# Design review: a nanobody against a BolA family transcriptional regulator

The target is a BolA family transcriptional regulator: MSETRIAAIRQRLTDALEPSYLEVIDESHLHVGHPGAKDGKGHFRVVISSKQFKGLRPIAQHRLVYDAVADLLETDVHALSIEVR

The starting nanobody, numbered sequentially along its chain: QVQLQESGGGLVQPGGSLRLSCAASGFISSFSILSWVRQAPGEGREWVSFIVVGIGKPYYADSVKGRFTIARDNVKNTLYLLMDSLKSDDTAVYYCAKSKRGPSYSSEYYWGQGTQVTVSS

Predicted starting complex, target first:
């Protein structure tokens, strides 16, 4: 299930942002015992670069990432950590 | 359909505070992204802050970090922007925005009418 969630996140980000670099990491094991971990959703870290980030301030870059995966926030993703490179 | 109405703007001296409100009508899901965006005269729109409803983690532009706080009241279906330590550079029309459901790649949003914030001595 972790691999399926990773694949879904990668696909959304690829389709929306055409990244030049993309790494999606399941960090759910670092959050065991958190209230969010009990809902069956995961904690993910995204490391991403995209030409679409050019000229954008960090808040706008992060917004684009959240927009791309917005539907997954309902079912699969409890927390998303974003590192733009 | 979602409708957004901002209020709480006004004239304030540098160093003052304001609380902006955005009353939302219509359905707001747990995966909705709610934002404050501002536009100074003759300038482009600048993202100020956003929150993902179900996650609750706020995000802020560097220019407002430590001074502004975004908050949501689920019962009243209202988004707030608490603005402290206001500067003349904060003068703008402030808009509330909600992401549309649909292709994420379109960056389409519902927008409010805006509320004017003026910081002047």
């Amino acid at each position: 299930m972790s691999e399926t969630r990773i694949a879904a996140i990668r696909q959304r980000l690829t389709d929306a942002l055409e990244p030049s670099y993309l790494e999606v990491i399941d960090e759910s094991h670092l959050h065991v015992g958190h209230p969010g971990a009990k809902d069956g959703k995961g904690h993910f870290r995204v490391v991403i670069s995209s030409k679409q980030f050019k000229g954008l301030r960090p808040i706008a870059q992060h917004r684009l990432v959240y927009d791309a995966v917005a539907d997954l926030l309902e079912t699969d993703v409890h927390a998303l950590s974003i590192e733009v490179r | 359909q979602v409708q957004l109405q901002e209020s709480g703007g006004g004239l304030v001296q540098p160093g003052g505070s304001l609380r902006l409100s955005c009353a939302a009508s219509g359905f707001i899901s747990s995966f909705s992204i709610l934002s404050w965006v501002r536009q100074a005269p003759g300038e482009g729109r600048e993202w100020v802050s956003f929150i993902v409803v179900g996650i609750g983690k706020p995000y802020y532009a560097d220019s407002v970090k430590g001074r502004f706080t975004i908050a949501r009241d689920n019962v009243k279906n209202t988004l707030y922007l608490l603005m402290d330590s206001l500067k003349s550079d904060d003068t703008a029309v402030y808009y509330c925005a909600k992401s549309k459901r649909g292709p994420s790649y379109s960056s389409e949003y519902y927008w409010g009418q805006g509320t004017q914030v003026t910081v002047s001595s």

All structures and effects on binding described here are computed predictions, not laboratory measurements.

## 1. Variant P58->K

Predicted binding improves after P58->K in the binder's CDR2, and this variant becomes the running best. The starting design cannot be placed reliably on the target, and K58 makes no lasting contact, so contacts do not explain the gain. Removing proline may let the neighboring backbone settle more favorably.

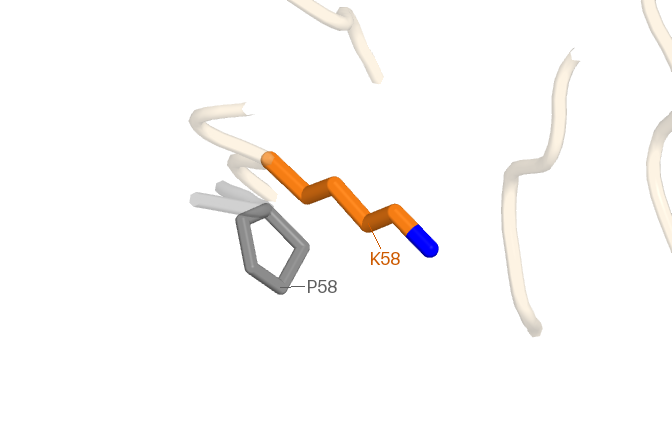
P58->K is shown with the old side chain gray and the new one orange; target residues, blue in close-ups, are too distant to draw here. Each close-up shows one of several predicted models, with close polar atoms joined by dashes; a bond that most other predictions lack is treated as absent in the text.

## 2. Variant S30->R/G54->S/P103->S

The binder bearing S30->R/G54->S/P103->S is predicted to engage the target far more tightly than the running best, and all three edits carry forward. In CDR1, R30 turns a hydrogen bond to target E74 into a salt bridge. In CDR2, S54 brushes target L73 and E74, while in CDR3, S103 gives up a faint touch on target A16. Binder I55 gains contact with target E74 as binder F31 loses it, and binder Y59 leaves target P58. The charge pairing is a plausible contributor, but no edit is isolated.

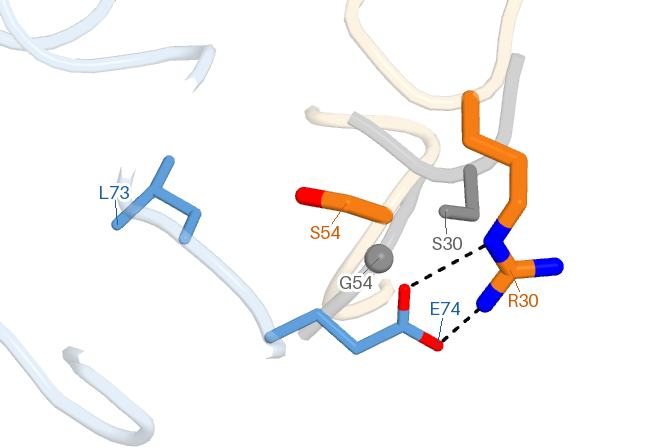
S30->R/G54->S is shown with target L73 and E74.

## 3. Variant F31->H

With F31->H in CDR1, modelled binding holds, and the running best stays. Histidine rests against target D71 as phenylalanine does, and adds packing and a hydrogen bond with target E74. Binder R30 also settles against E74 while binder I55 withdraws from it, so gains and losses may cancel.

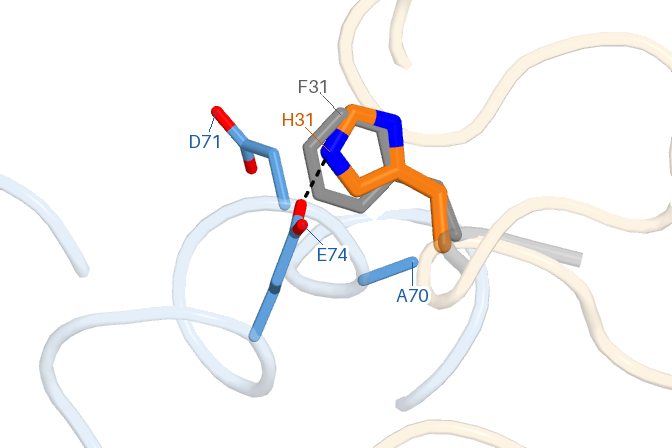
F31->H is shown with target A70, D71 and E74.

## 4. Variant F31->H/S103->D

Predicted binding deteriorates after F31->H/S103->D, and the pair is dropped. H31 repeats its contacts from variant 3, binder I33 gains target R63, and binder I55 again loses target E74. Since F31->H alone is neutral, S103->D in CDR3 is the likely cost. Neither serine nor aspartate there contacts the target steadily, leaving the mechanism unclear.

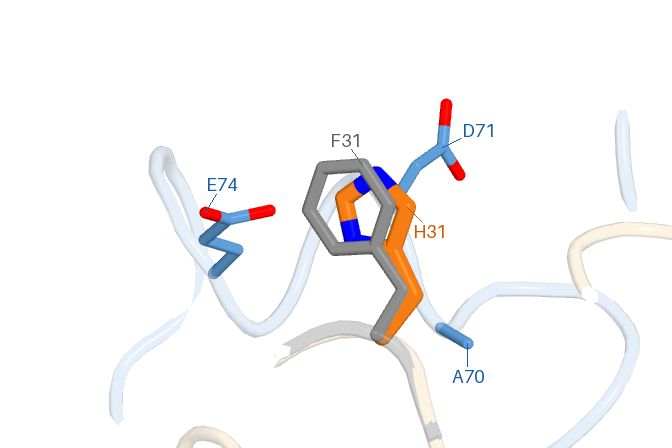
The F31->H edit appears beside target A70, D71 and E74.

## 5. Variant Y105->F

The binder bearing Y105->F is expected to engage the target less tightly than the running best, so tyrosine stays. This CDR3 tyrosine has no stable target contact, and phenylalanine only grazes target A16. Binder R30 and F31 replace I55 in packing against target E74. The missing hydroxyl may matter to loop shape, but the contacts offer no clear explanation.

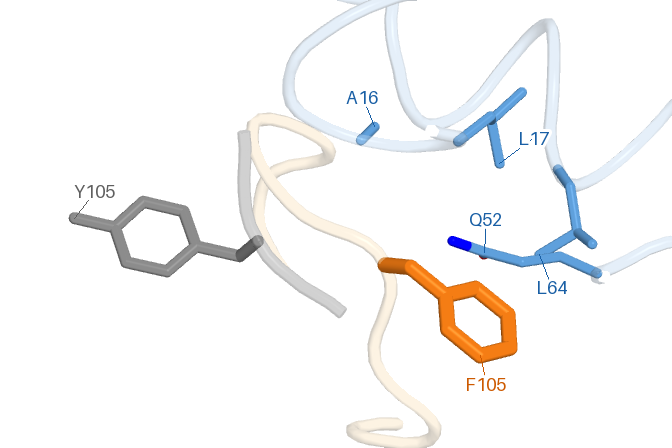
Y105->F is shown with target A16, L17, Q52 and L64, the old binder overlaid on the new pose.

## 6. Variant R30->S/S32->A/S103->P

With R30->S/S32->A/S103->P, computed binding worsens sharply, no dependable pose emerges, and the edits are discarded. The variant undoes part of variant 2, removing the arginine that pairs with target E74. Binder S32 and S103 have no regular target contacts to lose. That makes the salt bridge a suspect, although altered loop shape could also be responsible.

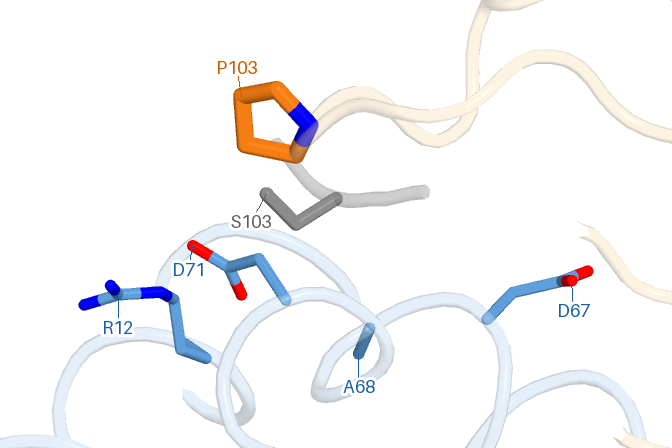
S103->P is overlaid on the earlier design's pose, with target R12, D67, A68 and D71.

## 7. Variant F31->I/S54->Q

Modelled binding deteriorates after F31->I/S54->Q, and neither edit is kept. I31 loses the ring's contact with target D71, while the longer Q54 lies against target L73 and E74 and hydrogen-bonds to the latter. Binder I55 shifts from those residues to target H78, and binder A61 leaves target I59. Either the lost ring or the displaced isoleucine could outweigh the new bond.

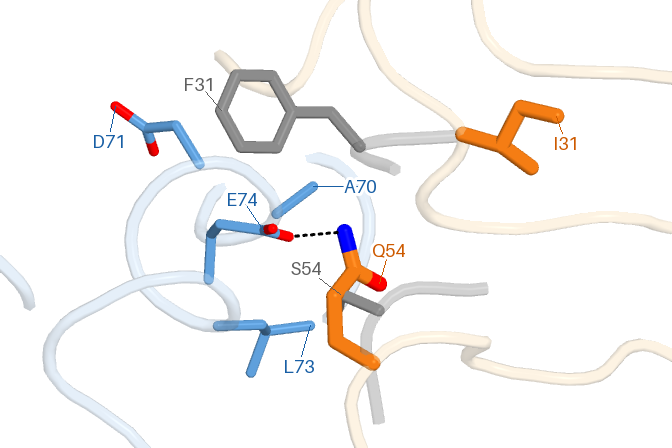
F31->I/S54->Q is shown with target A70, D71, L73 and E74.

## 8. Variant S54->V/G102->M

The binder bearing S54->V/G102->M is predicted to hold the target less tightly than the running best and is set aside. V54 fits more closely than serine against target L73 and E74, but binder I55 cedes its E74 contact to binder R30. In CDR3, neither G102 nor M102 engages the target steadily. Crowding at 54 and lost glycine flexibility are both possible causes.

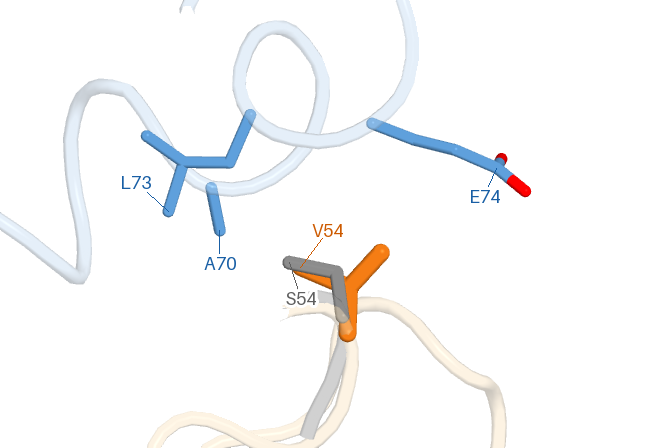
S54->V is shown with target A70, L73 and E74.

## 9. Variant F31->L/V52->T/I55->V

With F31->L/V52->T/I55->V, predicted binding worsens greatly and the binder's placement becomes uncertain, so the running best stands. Beforehand, F31 meets target D71, V52 meets target Y66, and I55 meets target L73 and E74. The edits look conservative, but together they remove a ring, add polarity and shorten a side chain, probably eroding hydrophobic packing.

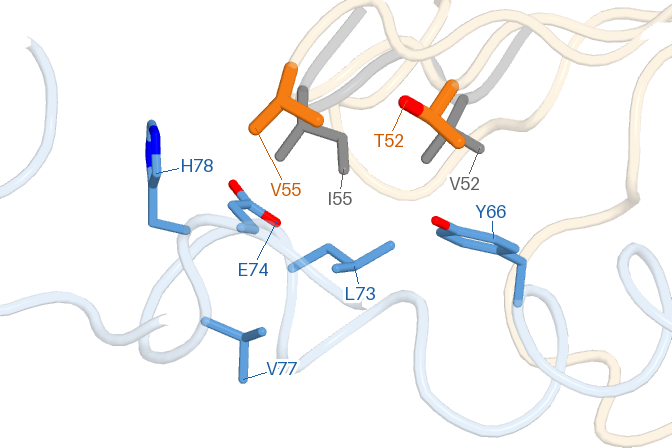
V52->T/I55->V is shown with target Y66, L73, E74, V77 and H78.

## 10. Variant Y59->S

Computed binding deteriorates after Y59->S in CDR2, so the edit is dropped. Tyrosine lies against target I59 and H62 and hydrogen-bonds to H62, whereas serine only skims I59. Binder A61 also loses target I59, and binder I55 loses target E74. New contacts from binder R30 and F31 to target E74, and from binder K57 to target Y66, apparently fail to compensate.

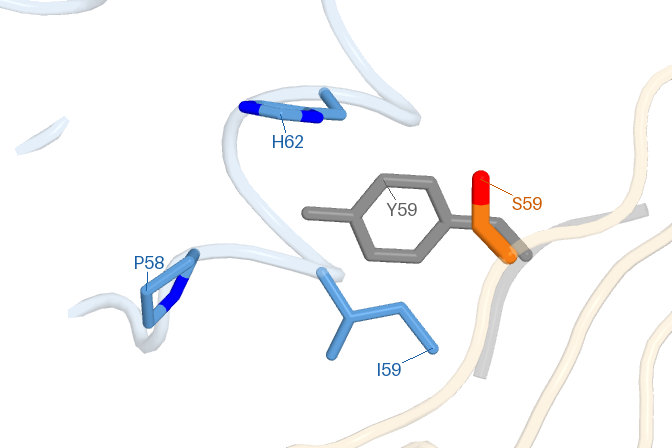
Y59->S is shown with target P58, I59 and H62.

## 11. Variant F31->H/Y109->D

The binder bearing F31->H/Y109->D is predicted to engage the target more tightly than the running best and replaces it. In CDR3, Y109 touches target R63 and hydrogen-bonds to target D67; D109 instead forms a salt bridge with R63. H31 retains target D71 and hydrogen-bonds to the backbone of target A70. Target R63 also gains packing from binder I33 and a hydrogen bond from binder S35, while binder K57 reaches target Y66. The neutral result for F31->H alone points to the new charge pair, though the edits may cooperate.

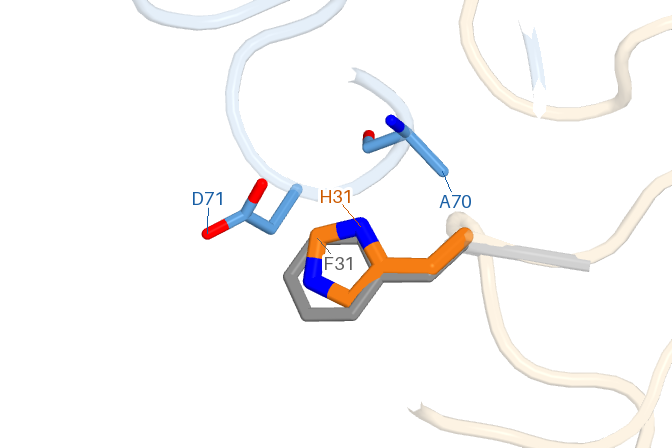
F31->H is shown with target A70 and D71.

## 12. Variant I55->V/K57->M

With I55->V/K57->M in CDR2, modelled binding worsens, and neither edit carries forward. The shorter V55 keeps target L73 but loses E74, while M57 preserves lysine's contact with target Y66 without its charge. Binder H31 and S35 lose their hydrogen bonds, and binder S54 leaves target L73. These losses seem to outweigh new contacts from binder Y59, S99 and R101.

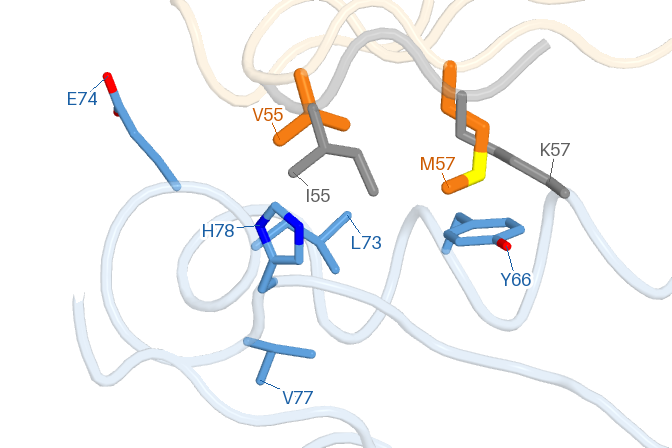
I55->V/K57->M is shown with target Y66, L73, E74, V77 and H78.

## 13. Variant S54->M/Y59->D

Predicted binding remains comparable after S54->M/Y59->D, leaving the running best unchanged. M54 extends from target L73 to E74, while D59 keeps target I59 but loses H62. Binder H31 switches its hydrogen bond from target A70 to E74, and binder S35 and A61 lose their contacts. Methionine may offset the missing tyrosine, but neither edit is tested alone.

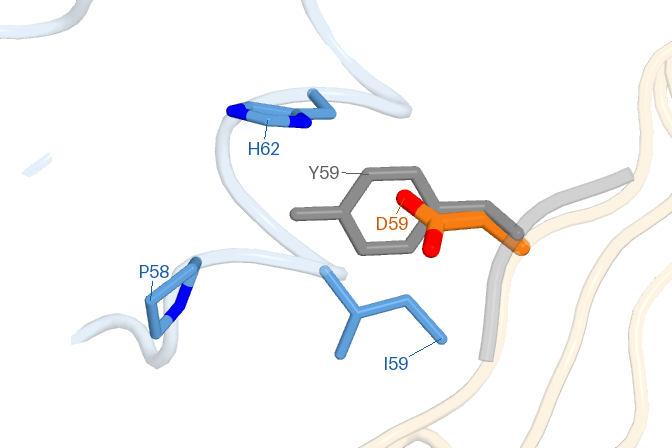
Y59->D is shown with target P58, I59 and H62.

## 14. Variant R30->D/K100->P/R101->D

The binder bearing R30->D/K100->P/R101->D is expected to engage the target far less tightly than the running best; it has no credible pose and is discarded. Binder R30 by now only brushes target E74 and T75, and CDR3 residues K100 and R101 make no persistent contact. Added negative charge near an acidic target surface may be repulsive, or proline may distort CDR3.

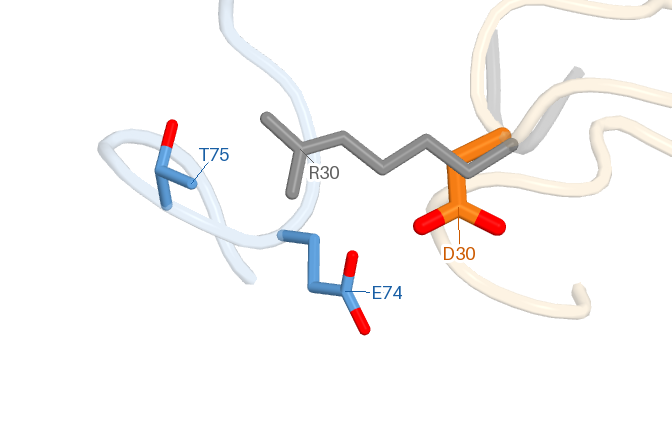
R30->D is overlaid on the earlier design's pose, with target E74 and T75.

## 15. Variant I33->Y

With I33->Y in CDR1, computed binding worsens drastically and no reliable complex forms, so isoleucine stays. I33 nestles against R63, Y66 and D67 on a target helix. This single edit suggests that the space is too tight for a bulky aromatic ring.

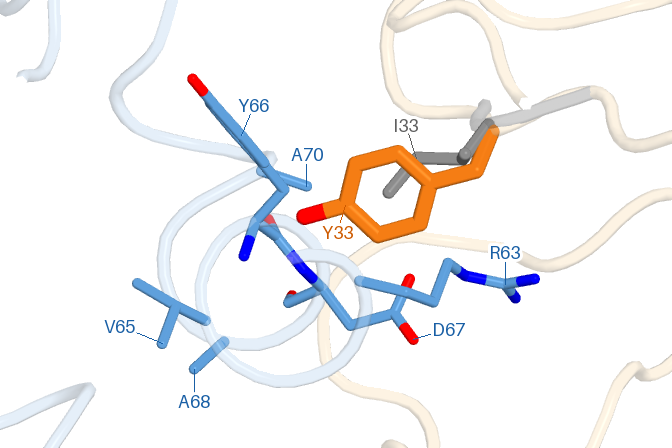
I33->Y is overlaid on the earlier design's pose, with target R63, V65, Y66, D67, A68 and A70.

## 16. Variant F50->S/S54->T/Y59->R

Predicted binding deteriorates severely after F50->S/S54->T/Y59->R, the pose becomes unreliable, and these CDR2 edits are dropped. In the running best, F50 spans target I59, H62, R63 and Y66, S54 touches target L73, and Y59 covers target I59 and H62. Losing the central phenylalanine is a likely cause, though the other edits may share the cost.

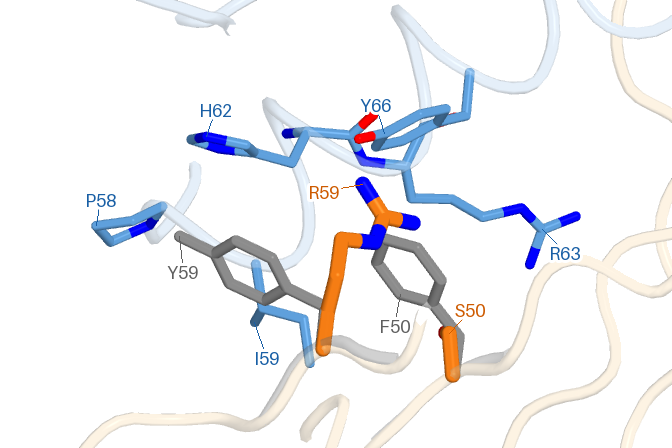
F50->S/Y59->R is overlaid on the earlier design's pose, with target P58, I59, H62, R63 and Y66.

## The overall best and what the target wants

Variant 11 is the overall best, with a confidently modelled interface and far better predicted binding than the start. It carries S30->R/F31->H/G54->S/P58->K/P103->S/Y109->D.

Its sequence: QVQLQESGGGLVQPGGSLRLSCAASGFISRHSILSWVRQAPGEGREWVSFIVVSIGKKYYADSVKGRFTIARDNVKNTLYLLMDSLKSDDTAVYYCAKSKRGSSYSSEDYWGQGTQVTVSS

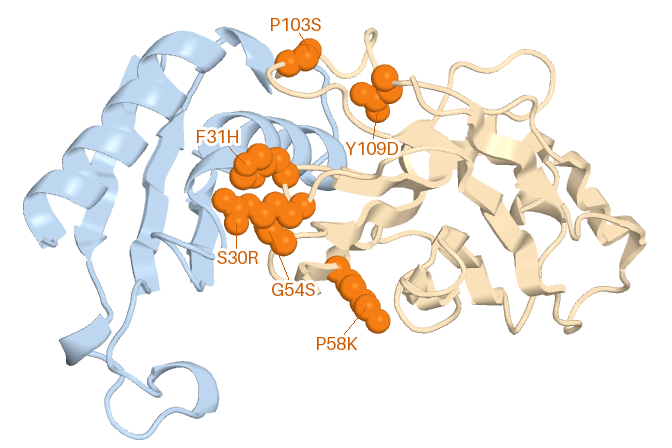
The final complex shows the target in pale blue and the binder in pale orange, with side chains that differ from the start as orange spheres.

The predictions favor hydrophobic cover for the target's helical face from I59 to D67, supplied by binder I33, W47, F50, V52, Y59 and A61, with binder K57 against target Y66. Complementary polar groups surround it: binder D109 and S35 engage target R63, and framework E46 pairs with target R57. Binder S35, E46, W47 and A61 are never edited, so their roles rest on modelled contacts alone.

Toward target A70 through E74, the predictions favor a binder with histidine or phenylalanine at 31, isoleucine at 55 and arginine at 30. Larger residues than serine at 54 add contacts without a net gain in the combinations tried. Binder K58, S103 and Y105 are worth keeping despite lying outside the main contacts.

The predictions disfavor tyrosine at binder position 33 and serine at 59. With less certainty, because the edits come in groups, they also disfavor trimming the hydrophobic CDR2 residues or placing acids at 30, 101 and 103.